# A nanobody against a bacterial DUF190 protein

The target is a bacterial DUF190 domain-containing protein, possibly just one domain of it, and the binder is a nanobody (VHH) of 125 residues. Every structure and binding outcome here comes from computation rather than experiment.

Target sequence: MKSIDVVMVRVYITEASHLLDKVVNYLTKEVKIRGFSVFRAISGAGDSGKHSSFLLDLSLDLPLTIEFFDSKEKVEMALDYLSTIIKHEHIVFWDAKAND

Starting nanobody: QVQLQESGGGLVQAGGSLRLSCAASGHTSSIIAMGWFRQAPGKEREFVGAITRFLMITSYADSVKDRFTISRDNAKNTVYLEMNNLKPEDTAVYYCAAARRGQGGILRESGVKYWGQGTQVTVSS

Structure prediction before any mutation:
């Protein structure tokens, strides 16, 4: 089994920001990442206040997390873009290993 | 606005070493890529090297590869150029540059938004 070095990325946005499609389109069409996942938070909090899915499942303020990983080069390209539209503190990344 | 201030230039003997610094000030949140260009007398300005903001991916011109090292301190918004085994051909005005990083990790001159005033490096034989 062969492992490769990758960089994991998590991006925290809200549904009300309307950034999900924009981010996903850039990652898939321009960066051409291998894959991604989107998670919907049941509850959350941040600089602007608390968010909860129990208050309104239809709320557009609920936190969303976009998670992906790829090569260092592709992730740098992704981070260059993401930093122009998302607050830097809402982007987290770290080194990881993945199976090839 | 962003201002770039170079320091560390000077006169050095061939085979010697020199370290340049470039500190960015002002609205530095707009700076993604930083790097160095140089211009020798009678020549066009040429790329020396660059470093990315997030993963610190470096790129270098072939002429300086393995002799020059770029590093970056994001907390200080400062980029450094360590020049080793200097040759007379390295004599030039060195310019700090900042821009949004293009695809592929290369800082292109046409994409540079901010330039420093330059610092003279002279390598004597």

Residues are numbered sequentially along each chain, not by an antibody scheme.

The starting design sits mainly through CDR2 on a helical stretch of the target. Binder Thr52 hydrogen-bonds to target Glu76, as do the backbones of binder Arg53, Phe54 and Leu55. Phe54 and Leu55 also cover a largely hydrophobic patch that includes target Leu79 on the helix and Phe93 on a strand. Around the edges, binder Arg53 hydrogen-bonds to target His88, binder Ile57 rests on target Lys72 and Glu76, and Ile32 of CDR1 lies against target Asp80.

Each step makes a mutation in the incumbent, the best design so far, and is judged against it.

## The CDR2 loop

Step 1. What is the verdict on T52W?

Result: Predicted to be detrimental. Binder Thr52 both packs against and hydrogen-bonds to target Glu76, whereas the tryptophan variant has no reliable pose. A bulky indole probably cannot fit where a small hydroxyl group meets the carboxylate.

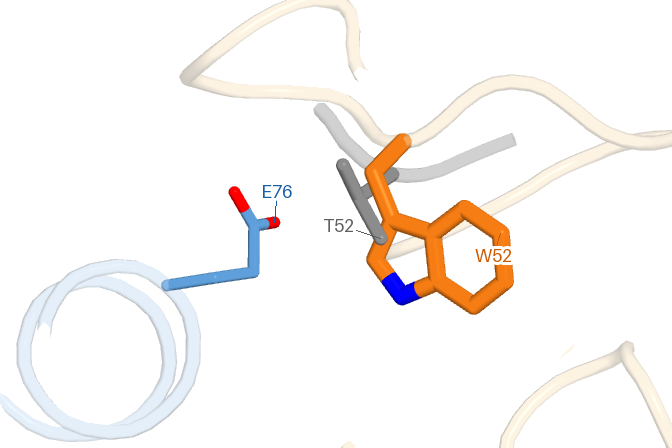
T52W beside target Glu76, with the old side chain in gray, the new one in orange and the target's residues in blue. Only one of the repeated predictions is pictured each time, with dashes for its possible hydrogen bonds; the text counts only contacts that most of the models share.

Step 2. Does F54L make a stronger binder, a weaker one, or no difference?

Result: A weaker binder, as modelled. The binder's Phe54 spreads over target Glu76, Leu79, Ser83 and Phe93, and with leucine the placement becomes uncertain. Leucine is still hydrophobic, so the ring's breadth or flatness may be what is missed.

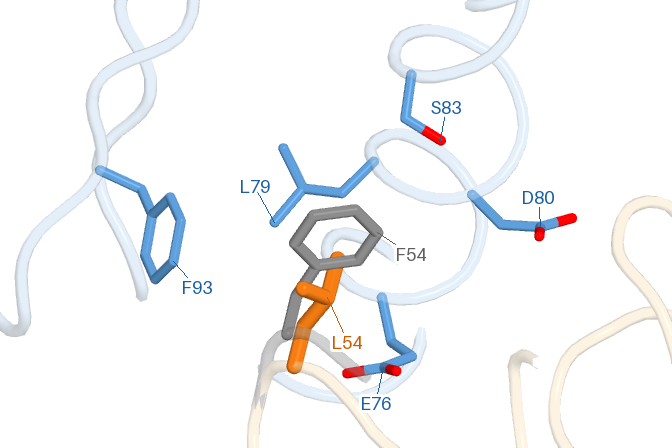
F54L with target Glu76, Leu79, Asp80, Ser83 and Phe93.

Step 3. How does L55R alter the way the binder recognises the target?

Result: Predicted recognition worsens. Binder Leu55 nestles among target Val7, Lys72, Val75, Glu76, Leu79 and Phe93. Arginine yields no dependable arrangement, plausibly because it brings a charge into a mostly greasy site.

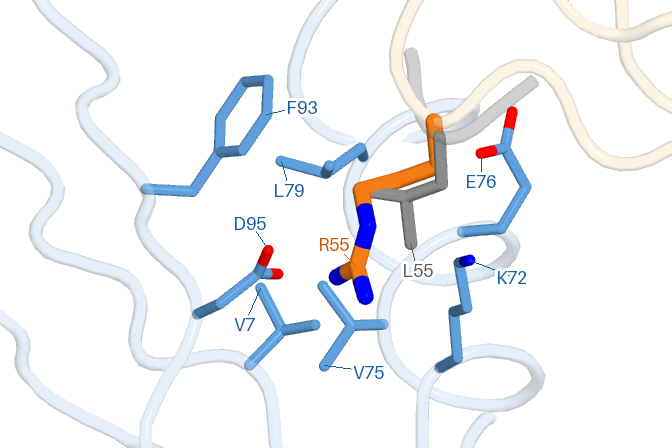
The L55R variant laid onto the earlier design's pose, with target Val7, Lys72, Val75, Glu76, Leu79, Phe93 and Asp95.

Step 4. What is the verdict on T52Q?

Result: Detrimental in the prediction, with no settled docking. Glutamine can donate a hydrogen bond, but its amide lies farther from the backbone than threonine's hydroxyl and may overshoot target Glu76.

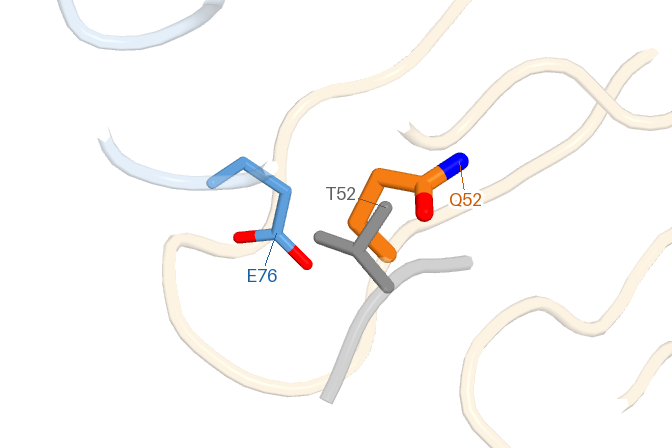
T52Q beside target Glu76.

Step 5. Is T52I a stronger binder, a weaker one, or unchanged?

Result: Expected to be weaker, and its position on the target is unresolved. Isoleucine keeps threonine's branched shape but is larger and has no hydroxyl. Either the added bulk or the loss of the hydrogen bond to target Glu76 could be responsible.

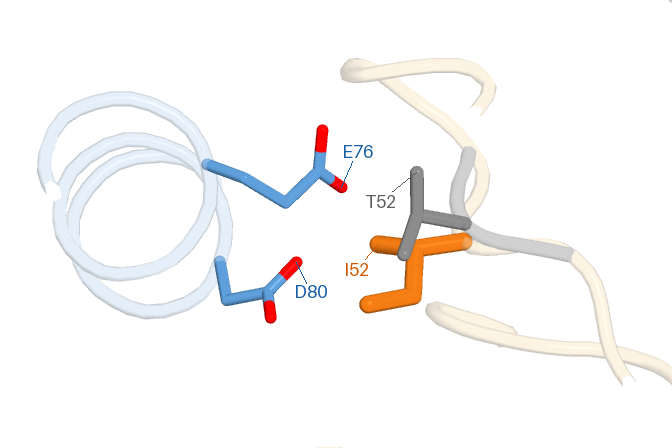
The T52I variant laid onto the earlier design's pose, with target Glu76 and Asp80.

Step 6. How does L55H affect recognition?

Result: Computed recognition worsens, and no trustworthy complex emerges. Histidine's ring is polar, which likely makes it a poor substitute for leucine against target Val7, Val75, Leu79 and Phe93.

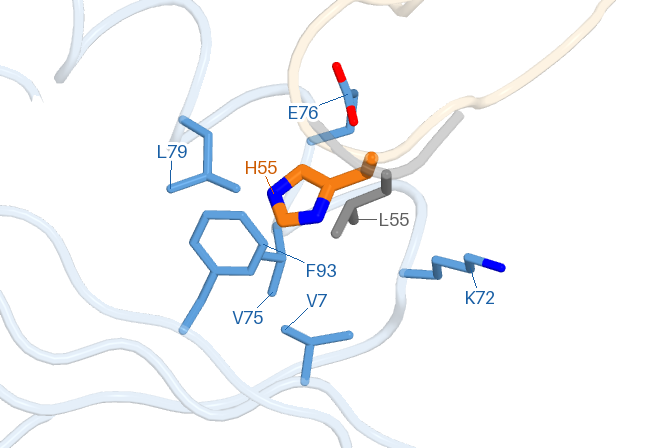
The L55H variant laid onto the earlier design's pose, with target Val7, Lys72, Val75, Glu76, Leu79 and Phe93.

Step 7. What is the verdict on L55K?

Result: Predicted to be detrimental, again without a clear binding mode. Lysine has a hydrocarbon stem, but its charged tip would be costly to bury where leucine sits, and target Lys72 might repel it.

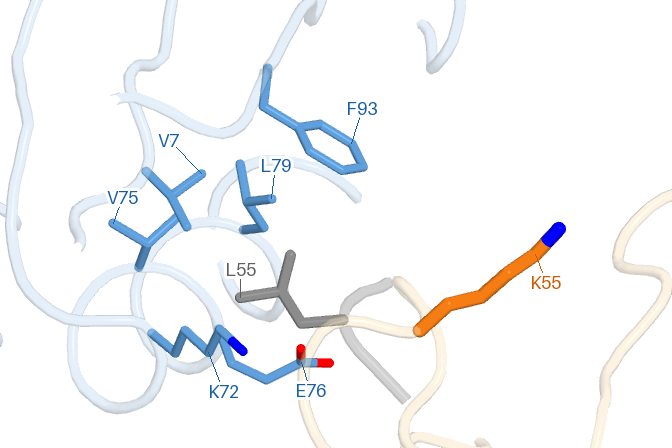
L55K among target Val7, Lys72, Val75, Glu76, Leu79 and Phe93.

Step 8. Does F54V strengthen binding, weaken it, or leave it alone?

Result: Modelled binding weakens, and the pose is in doubt. Valine is shorter even than leucine and probably cannot span target Leu79, Ser83 and Phe93 as the ring does. The starting design remains the incumbent.

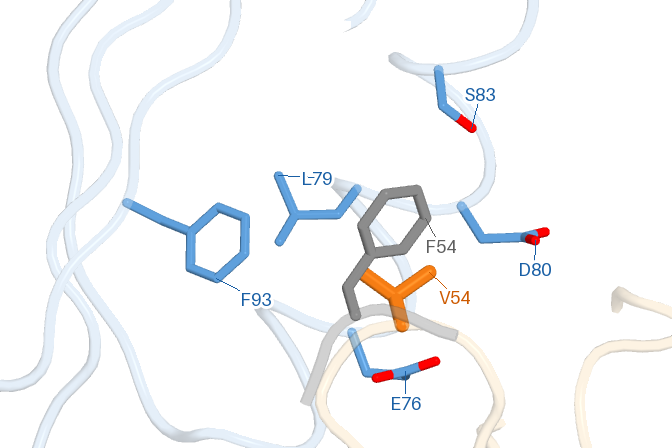
F54V with target Glu76, Leu79, Asp80, Ser83 and Phe93.

## The CDR3 loop

Step 9. How does R101G change the way the binder recognises the target?

Result: Predicted recognition improves. Binder Arg101 only grazes target Asp80, and glycine only brushes Asp80 and Thr84. The gain appears nearby, where the backbones of binder Gln103 and Gly104 form new hydrogen bonds to Asp80.

Removing a positive charge near an aspartate might seem costly, but this arginine is hardly engaged. Glycine probably gives the loop the room or flexibility to turn its backbone NH groups toward the carboxylate. R101G enters the incumbent.

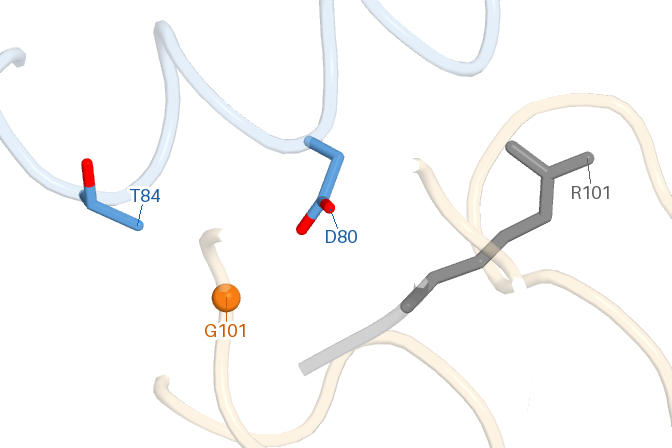
R101G with target Asp80 and Thr84, the old binder laid onto the new pose.

Step 10. What is the verdict on G102R?

Result: Computed to be detrimental. Binder Gly102 hydrogen-bonds through its backbone to target Asp80. Arginine instead leans on target Tyr26, and the bond from neighbouring binder Gln103 to Asp80 also disappears. The side chain seems to disturb the loop at a cost its new contact does not repay.

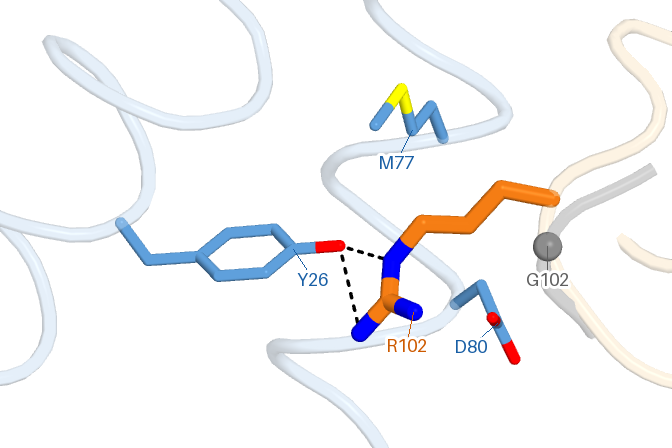
G102R with target Tyr26, Met77 and Asp80, the old binder laid onto the new pose.

## Back to CDR2

Step 11. Is T52N a stronger binder, a weaker one, or no different?

Result: Predicted to be far weaker, with no convincing placement. Asparagine is polar and near threonine in size, yet apparently cannot reproduce its packing and hydrogen bond with target Glu76. Taken with tryptophan, glutamine and isoleucine, this suggests that the position needs a precisely placed small hydroxyl.

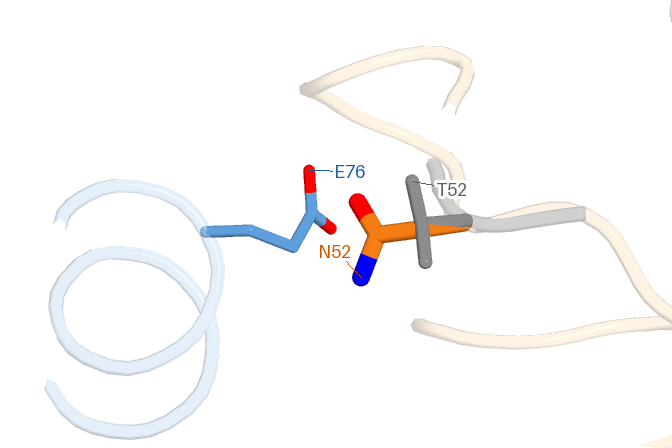
The T52N variant laid onto the earlier design's pose, with target Glu76.

Step 12. How does F54L affect recognition now that the incumbent carries R101G?

Result: Modelled recognition worsens sharply. Binder Phe54 still lies across target Glu76, Leu79, Ser83 and Phe93 in the incumbent, and leucine again leaves the docking uncertain. The added CDR3 hydrogen bonds do not appear to compensate for losing the ring.

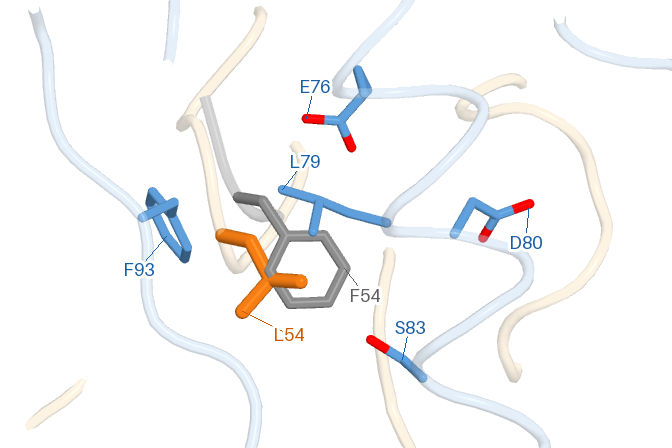
F54L in the R101G background, with target Glu76, Leu79, Asp80, Ser83 and Phe93.

Step 13. What is the verdict on M56D?

Result: Strongly detrimental in the prediction. Binder Met56 makes only glancing contact with target Glu76, yet the aspartate variant has no credible pose. So little contact does not explain so large a loss. Repulsion from Glu76 or a change in the shape of CDR2 is possible.

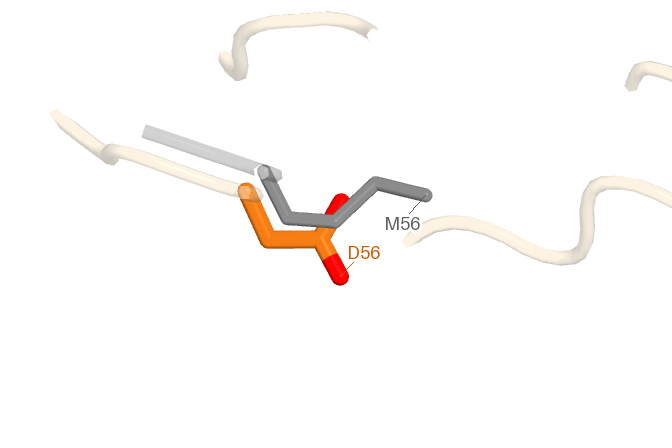
M56D, with no target residue close enough to be drawn.

Step 14. Does L55F give a stronger binder, a weaker one, or no change?

Result: A stronger binder, as computed. Phenylalanine touches the same target residues as leucine (Val7, Lys72, Val75, Glu76, Leu79 and Phe93) and keeps the backbone hydrogen bond to Glu76, although binder Phe54 loses its packing on target Ser83.

The larger nonpolar ring probably fills the site more completely. Since arginine, lysine and histidine all fare worse here, extra size or a ring seems useful only if the side chain stays hydrophobic. The incumbent now carries R101G and L55F.

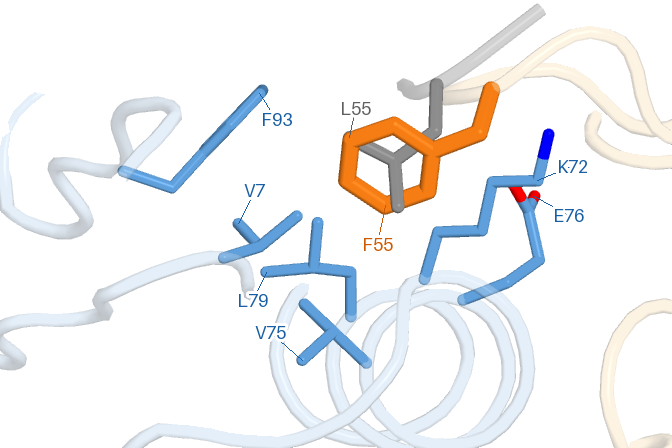
L55F among target Val7, Lys72, Val75, Glu76, Leu79 and Phe93.

## CDR3 at position 105

Step 15. How does G105H alter recognition of the target?

Result: Recognition is expected to worsen. The backbone of binder Gly105 hydrogen-bonds to target Asp80, while histidine makes no persistent contact with the target. The turn may need backbone angles or a close approach that only glycine readily allows.

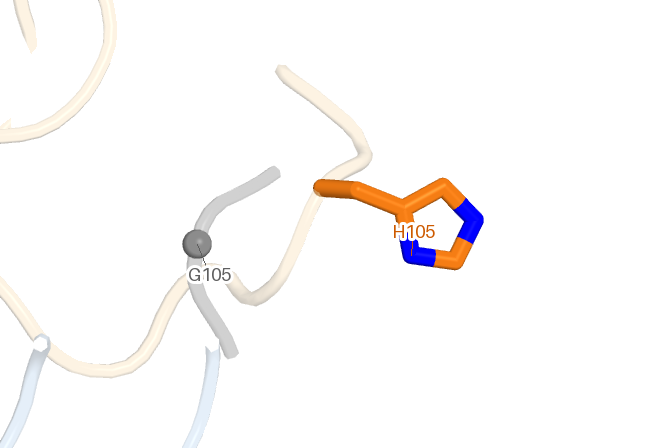
G105H with the old binder laid onto the new pose and no target residue near enough to draw.

Step 16. What is the verdict on G105S?

Result: Predicted to be detrimental. Serine keeps glycine's backbone hydrogen bond to target Asp80, but those from binder Gly102, Gln103 and Gly104 are lost. Even a small side chain appears to reshape the turn, so a mutation can preserve its own contact while undoing those of its neighbours.

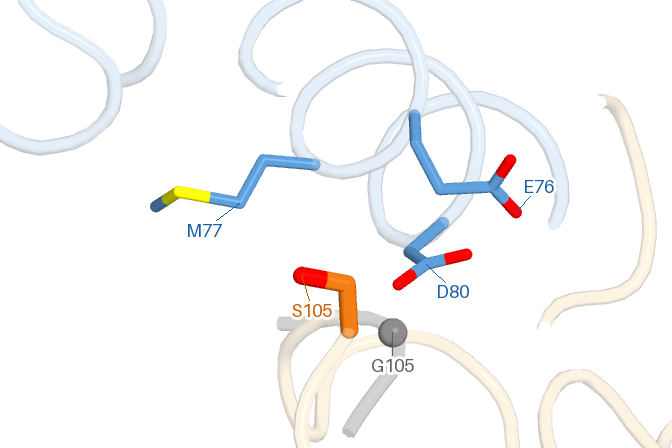
G105S with target Glu76, Met77 and Asp80.

## The CDR1 loop

Step 17. Is I32R a stronger binder, a weaker one, or unchanged?

Result: Predicted to be far stronger. Binder Ile32 simply packs against target Asp80. Arginine keeps that packing and adds a hydrogen bond to target Ser83, while binder Ile57 no longer rests on target Glu76.

A long side chain with a polar tip plausibly suits this polar part of the helix better than isoleucine does. Its positive charge may also complement Asp80, although the modelled contact there is packing rather than a salt bridge. I32R joins the incumbent.

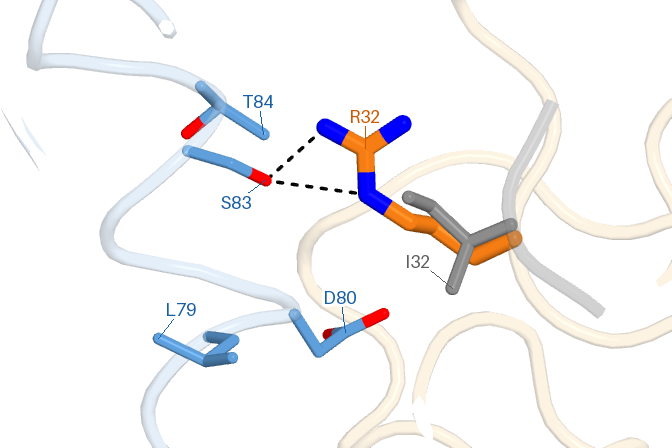
I32R with target Leu79, Asp80, Ser83 and Thr84.

## The whole interface

The best design overall combines I32R, L55F and R101G. It is predicted to bind far better than the starting nanobody, and its modelled interface is confident.

Final nanobody: QVQLQESGGGLVQAGGSLRLSCAASGHTSSIRAMGWFRQAPGKEREFVGAITRFFMITSYADSVKDRFTISRDNAKNTVYLEMNNLKPEDTAVYYCAAARGGQGGILRESGVKYWGQGTQVTVSS

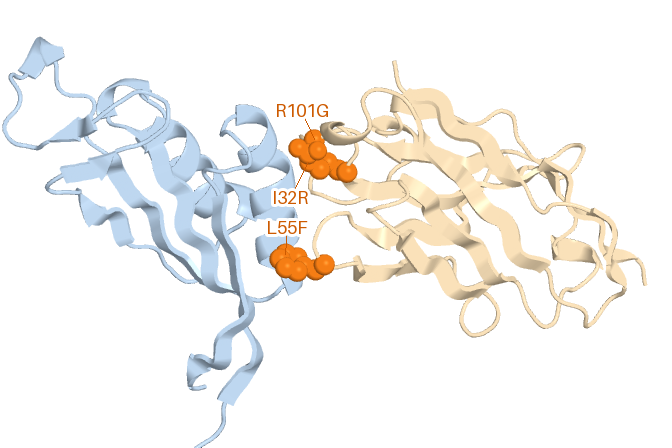
The final complex, with the target in pale blue, the binder in pale orange and the side chains that differ from the start as orange spheres.

The predictions favor a binder that supplies hydrogen bonds to the target's helical Glu76 and Asp80 while covering the adjacent hydrophobic patch. Glu76 is held by the CDR2 backbone at positions 53 to 55 and by Thr52, which is preferred over every replacement tried. Phenylalanine is favored at both binder positions 54 and 55. In the final model Phe54 lies on target Glu76 and Leu79, Phe55 reaches target Val7, Val75, Leu79 and Phe93, and binder Ile57 borders the site at target Lys72 and Glu73.

At target Asp80, the predictions favor backbone hydrogen bonds from binder residues 102 to 105, in a loop with glycine at 101, 102 and 105. Arginine at binder position 32 completes this side by packing on Asp80 and bonding to target Ser83.

On the same computed evidence, the changes to avoid in the binder are larger or amide side chains at 52, smaller aliphatic ones at 54, charged or polar ones at 55, aspartate at 56, and side chains added to Gly102 or Gly105.